User: What is the target?

Reply: Riboflavin kinase from Perkinsus, possibly just one domain of it.

User: Here are the starting sequences.

Target: MNPAKESITRVLHLLEPPARLTGIVASGCGRGSKLLGYPTANITSDSPAVAQFLEAAETGVYLGFAQVRYAKECSASKGDREVHPTALSVGVNPSFNDVKEKLVEAYIMHQFTSDFYGTELRLLVLGRFRPELPFESIEQLKAEMKIDCDFTMHELSTERLKAFRDDALFQATSTASATPSNM

Minibinder: MSVLEQAYEEYKKIQKKKGKKPMTYEEFESFMEKQVKELSGGEEVSEEERERLILIVLHILYLK

Modelled complex:
């Protein structure tokens, strides 16, 4: 019997308020996650908002929306620039030492055509729906990740949550105007 | 010593810390080959990439 699969209950618990995070996609992003079939973005802990969130957050799997903020001159497609459903793993994430992070890995549900290494990522975290679980195989991990992604897509399509795709965090003129000072 | 042999030694240390009986080397080799194939999506990879995937699998499943 597979206790992780059989015992997992996914129940969404919304954050009040949602967490609004911005950060730079870390070097070596997606190495392990490409191998798991989903593009991921590890956010550097340099951002005070990310650090504060991680300090308070329960470990587990969260859902929300993400947007990669490609530079205007970048040839990234319109789809690559849009806001996408995202699942997030918060916790101690097993990865190579050179990609070791402070425990936020965003699984963005879009097939990107442009690399987003070193770009600004904006991340709206809406809720948590399961704890971290041990896995006995890569097959089991991938099966659970697929269920996580399906759950995320379903919840974010509801009338209650779907509107968060248009949050002020994703607007061109929002608080992200600090970008020039960060360069 | 090969990357797989190194991974096996580390795996054994981890299992001992957890009070678990480790797989034999042959069982571990067969298990790891399956995990690497699953992680690569079944695609053929260079020996260098295979070695990296072995270490990634070890980390994901055992090092937490």
């Amino acid at each position: 019997m597979n206790p992780a699969k059989e015992s997992i209950t996914r129940v969404l618990h919304l954050l009040e308020p949602p967490a609004r995070l911005t950060g730079i996609v870390a070097s070596g992003c997606g190495r392990g996650s490409k191998l798991l079939g989903y593009p991921t973005a590890n956010i550097t802990s340099d951002s005070p908002a990310v650090a504060q969130f991680l300090e308070a957050a329960e470990t587990g799997v969260y859902l929300g929306f993400a947007q990669v903020r490609y530079a205007k001159e970048c040839s990234a497609s319109k789809g690559d620039r849009e806001v996408h459903p995202t699942a997030l793993s918060v916790g101690v994430n097993p990865s190579f030492n050179d990609v070791k992070e402070k425990l936020v890995e965003a699984y963005i549900m879009h097939q990107f055509t442009s690399d987003f290494y070193g770009t600004e990522l904006r991340l709206l975290v809406l809720g948590r729906f399961r704890p971290e679980l041990p896995f006995e195989s890569i097959e089991q991990l991938k099966a659970e990740m697929k269920i996580d992604c399906d759950f995320t897509m379903h919840e974010l399509s509801t009338e209650r949550l779907k509107a968060f795709r248009d949050d002020a965090l994703f607007q061109a003129t929002s608080t992200a105007s600090a970008t020039p000072s960060n360069m | 010593m090969s990357v797989l042999e190194q991974a096996y030694e580390e795996y054994k240390k981890i299992q001992k810390k957890k009070g678990k009986k480790p797989m034999t080397y042959e069982e571990f080799e067969s298990f790891m080959e399956k995990q690497v194939k699953e992680l690569s999506g079944g695609e053929e990879v260079s020996e260098e990439e295979r070695e990296r995937l072995i270490l990634i699998v070890l980390h994901i499943l055992y090092l937490k």

Where is the site?

Reply: It spans the target's L35, residues V92 to F96, and the loop and helix from E132 to K142. All structures and binding effects here are model predictions, and experiments might disagree.

User: Do the binder mutations E10R and K64R help or hurt?

Reply: They help, by prediction, so this variant becomes the parent sequence. Unlike E10, R10 engages the target, packing against F96, hydrogen-bonding to the S95 backbone and pairing with D98. K64 only grazed the surface, whereas R64 lies along target E132 to P134, forming a salt bridge to E132 and a backbone hydrogen bond to L133, despite the like charge of target R31 nearby. The pose also shifts, and neither mutation can be credited alone.

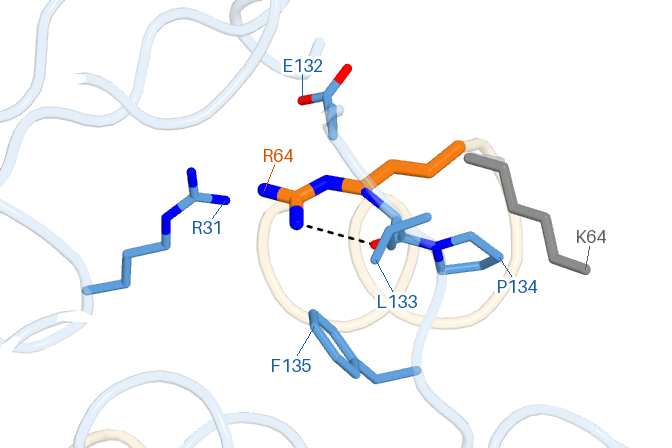
K64R near target R31 and E132 to F135, with the old binder overlaid on the new pose (old side chain gray, new orange, target blue). These views use one predicted model apiece and draw its polar contacts as dashes; a bond that most other predictions lack is treated as absent in the text.

User: With Q35V and R64Q, is binding tighter than for the parent sequence?

Reply: No, it is predicted to be far weaker, with no reliable pose. Binder Q35 hydrogen-bonded to the target's I138 backbone, which valine's side chain cannot do, and glutamine lacks R64's charge for pairing with target E132. Either loss could matter.

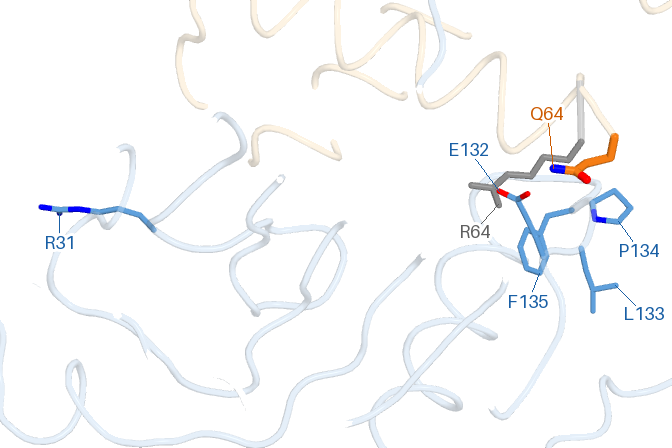
R64Q beside target R31 and E132 to F135.

User: Evaluate Q35L with L61E: better, worse or equivalent?

Reply: A much worse binder in the model, which cannot place it confidently. Leucine also forfeits Q35's hydrogen bond, while glutamate puts an acid where L61 rested against target F135, E136 and S137, possibly repelling E136.

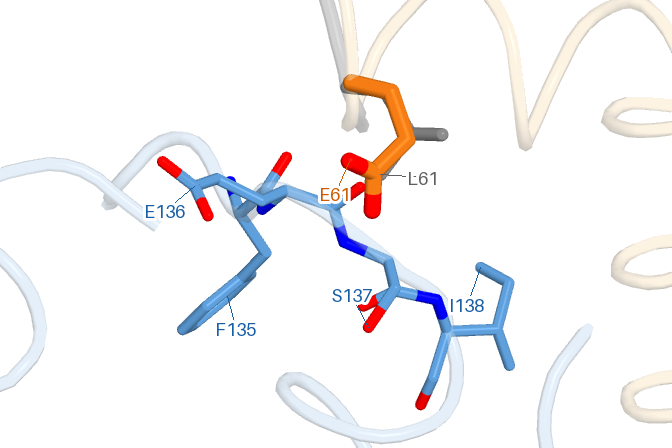
L61E overlaid on the earlier pose, near target F135 to I138.

User: How would you describe the impact of Q6S and L61W?

Reply: Strongly negative, most likely, with no dependable pose predicted. Q6 had no stable target contact, so suspicion falls on L61W: tryptophan may fit poorly where leucine met the target's F135 to S137 loop.

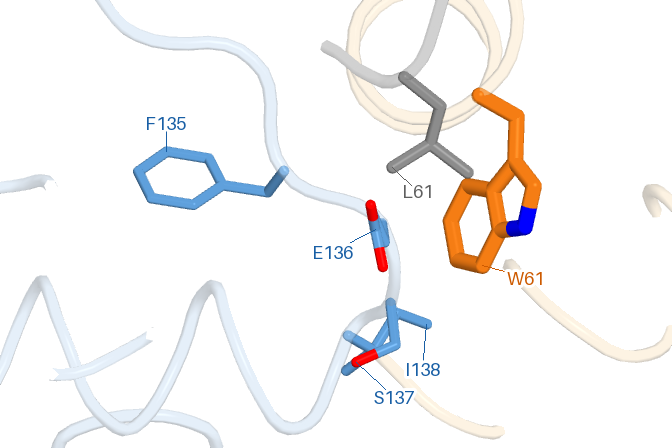
L61W beside target F135 to I138.

User: What do Q6M and Q35L do to affinity?

Reply: They sharply lower predicted affinity, and the pose is unresolved. Every variant replacing Q35 with a nonpolar residue has fared badly, suggesting that its hydrogen bond to target I138 matters, though each carries another mutation.

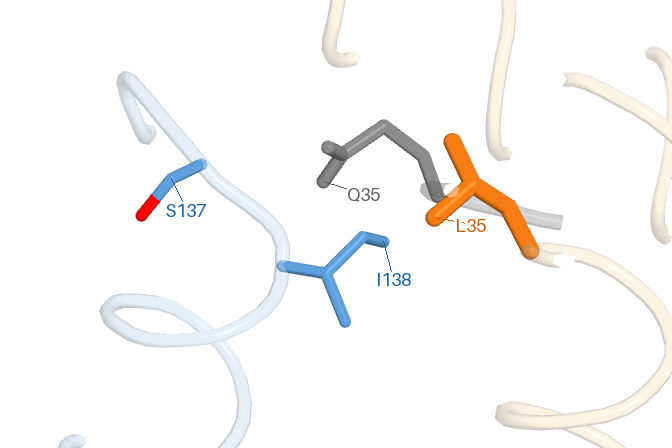
Q35L beside target S137 and I138.

User: Do V3M and R52Q help or hurt?

Reply: Neither, according to the model. M3 reaches target F96, which V3 did not steadily touch, and Q52 gives up R52's faint contact with target G28 and C29. The parent sequence stays.

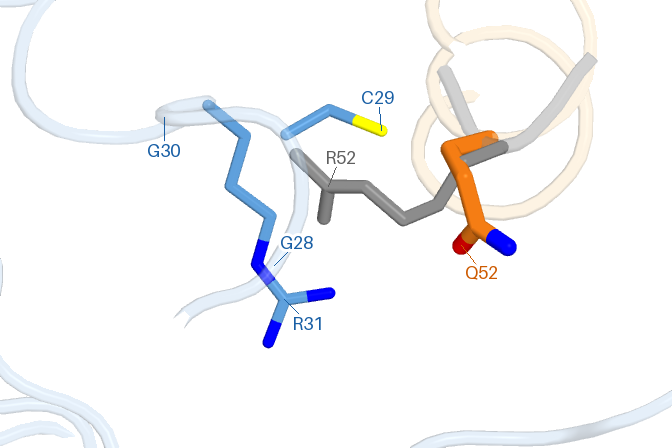
R52Q near target G28 to R31.

User: Does the A7S and L55V variant bind more tightly?

Reply: No, predicted binding is essentially unchanged, so neither is kept. S7 newly brushes target F96, and V55 retains leucine's contact with that ring while adding S95. A smaller hydrophobic residue seems tolerated here.

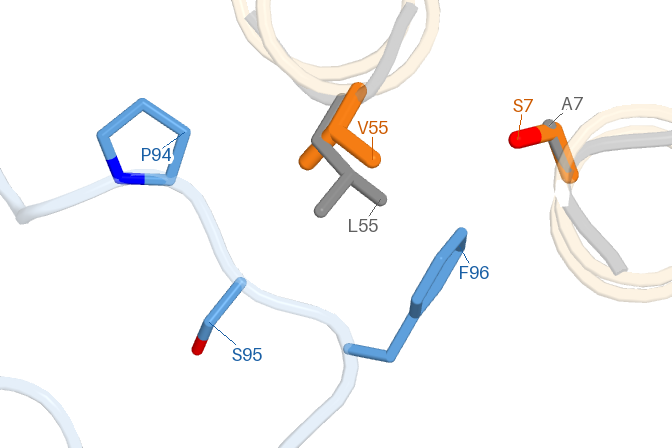
L55V and A7S near target P94, S95 and F96.

User: Is V3L with I60R better, worse or equivalent?

Reply: Far worse by prediction, with no trustworthy pose. V3 had no consistent contact, but I60 sat against target R31, I138 and L141. Arginine would bring charge to a largely greasy patch, beside another arginine, making it the likelier cause.

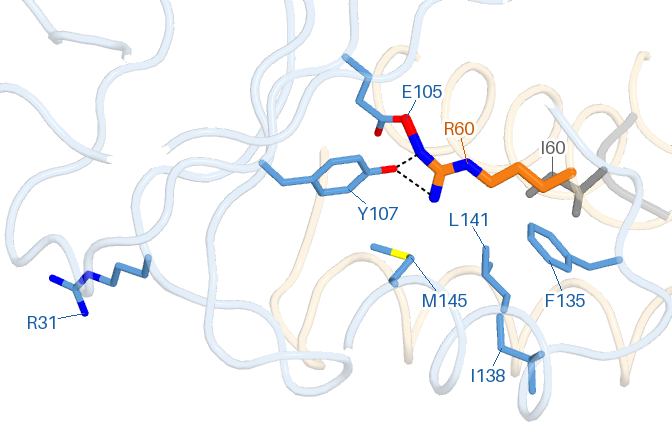
I60R among target R31, F135, I138 and L141.

User: What is the impact of L39Y and S46T?

Reply: Positive, most likely, and this predicted gain makes it the parent sequence. Y39 keeps leucine's contacts with target L35 and I138 and touches G32 instead of R31. Its broad ring may cover this hydrophobic surface better. Position 46, in a loop, has no steady contact either way, though an indirect contribution is possible.

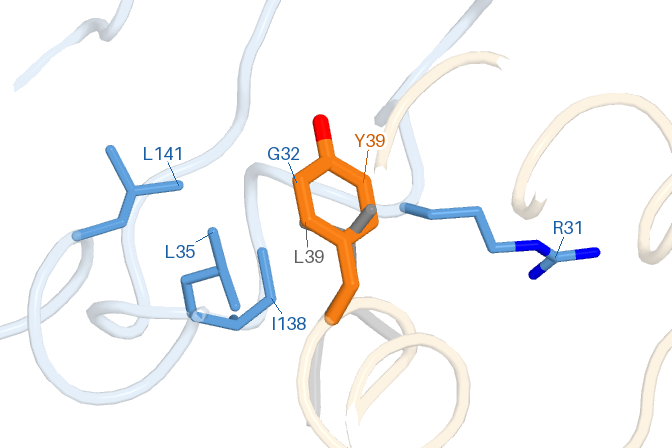
L39Y near target R31, G32, L35, I138 and L141.

User: What do Y39F and L55Q do to affinity?

Reply: They lower it greatly in the model. F39 still meets target L35 and I138, but polar Q55 loses leucine's packing on target P94, S95 and F96. The pose shifts, and R64's salt bridge disappears. Lost hydrophobic contact at 55 is a plausible cause, although tyrosine's missing hydroxyl could contribute.

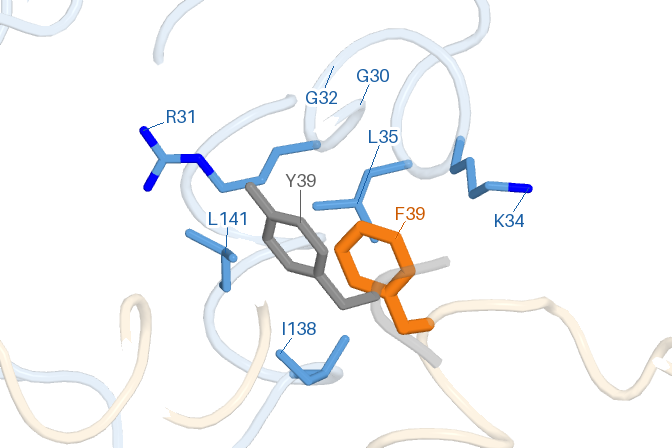
Y39F near target R31, G32, L35 and I138.

User: Do Q6R and I56T help or hurt?

Reply: Neither, as modelled, and the parent sequence stands. Q6 by now lies against target F96, and arginine does likewise. T56, like isoleucine, only skims target P94.

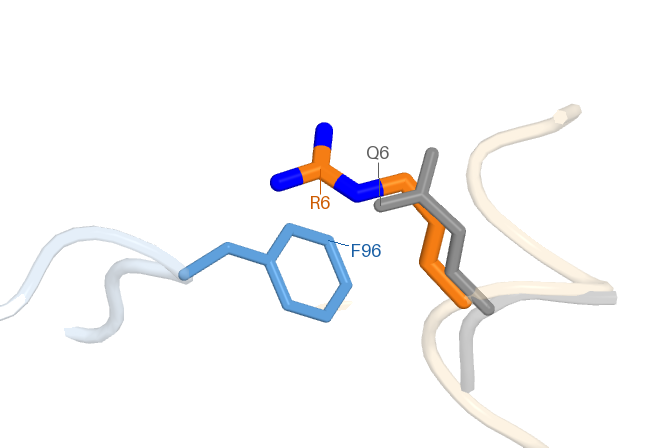
Q6R beside target F96.

User: Do L55I and L58H give tighter binding?

Reply: Yes, tighter binding is predicted, and both join the parent sequence. I55 preserves the contacts with target P94 to F96, while H58 settles against F96, which L58 hardly reached. Binder R10 also gains packing on F96 and a hydrogen bond to its backbone, although R64 loses its bond to target L133. Enclosing F96 more fully may explain the gain, but the mutations' shares are unknown.

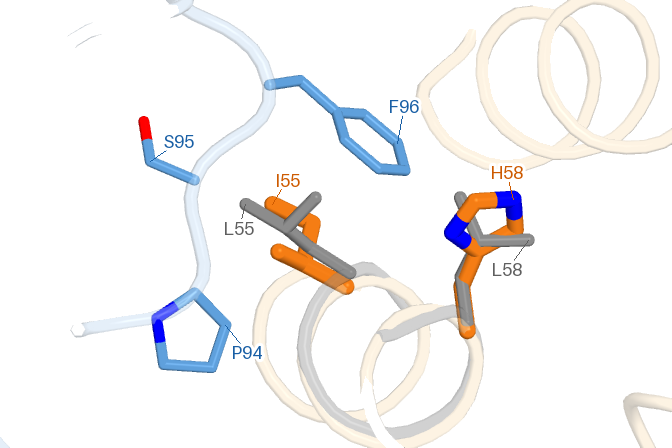
L55I and L58H near target P94, S95 and F96.

User: Evaluate V3T with Q6R: better, worse or equivalent?

Reply: Equivalent, by prediction, so neither is adopted. T3 makes fuller contact with target F96 than valine did, and R6 maintains glutamine's, but binder R10 and H58 stop packing there. One set of contacts may simply replace another.

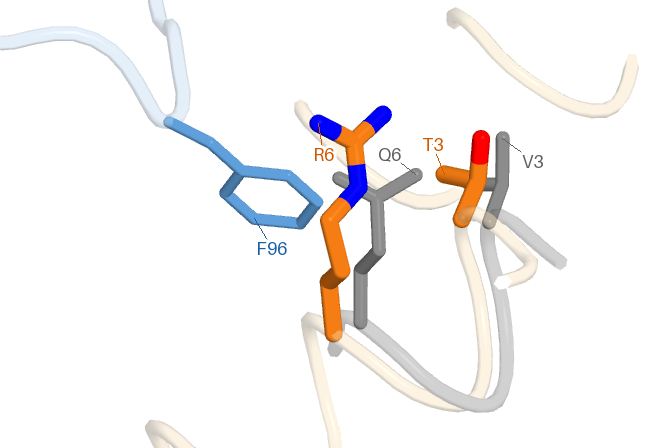
Q6R and V3T near target F96.

User: How would you describe the impact of Y39A and I60L?

Reply: Very negative, the model suggests. A39 still touches target I138 but loses L35. L60 keeps target L141 and gains a backbone hydrogen bond with F135, yet loses I138. R64's salt bridge also goes. Thinner coverage of the hydrophobic patch probably contributes.

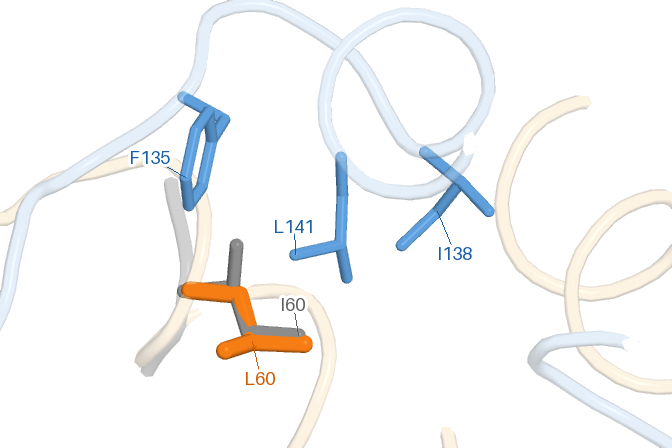
I60L beside target F135, I138 and L141.

User: What do R10K and Y39N do to affinity?

Reply: They cut predicted affinity steeply, leaving no credible pose. Lysine keeps the charge but may not reproduce R10's packing and hydrogen bond at target F96. Small, polar asparagine is a poor substitute for Y39's ring against target L35 and I138. Their effects cannot be separated.

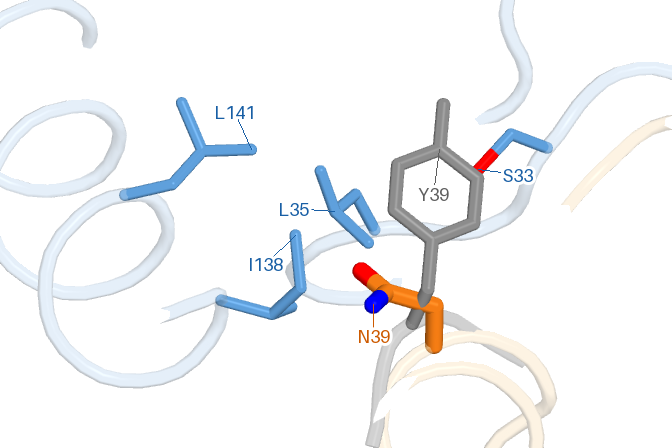
Y39N overlaid on the earlier pose, near target S33, L35, I138 and L141.

User: Which design is best overall?

Reply: The one carrying E10R, L39Y, S46T, L55I, L58H and K64R. It is predicted to bind far better than the start, with a confidently modelled interface.

Final sequence: MSVLEQAYERYKKIQKKKGKKPMTYEEFESFMEKQVKEYSGGEEVTEEERERLIIIVHHILYLR

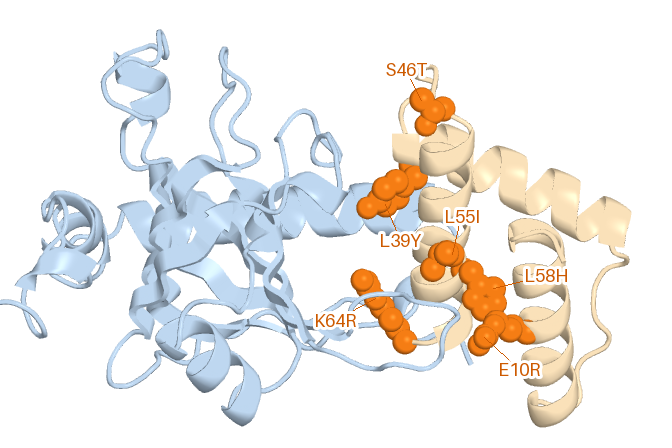
The final complex, with the target pale blue, the binder pale orange and changed side chains as orange spheres.

User: What does this target want from a binder?

Reply: The predictions favor covering two hydrophobic areas. Around target P94 and F96, they favor a nonpolar residue at binder position 55, alongside H58, H59 and R10. Over target L35, I138 and L141, they favor Y39, V57 and I60, with L61 on the adjoining loop.

Polar contacts complete the interface: binder Q35 to the target's I138 backbone, E38 to target K142, and R64 to target E132. Binder positions 3, 6, 7, 52 and 56 appear more forgiving.

With the caveat that mutations came in pairs, the predictions argue against nonpolar residues at 35, small ones at 39, glutamine at 55, arginine at 60, acidic or bulky residues at 61, and giving up the arginines at 10 and 64.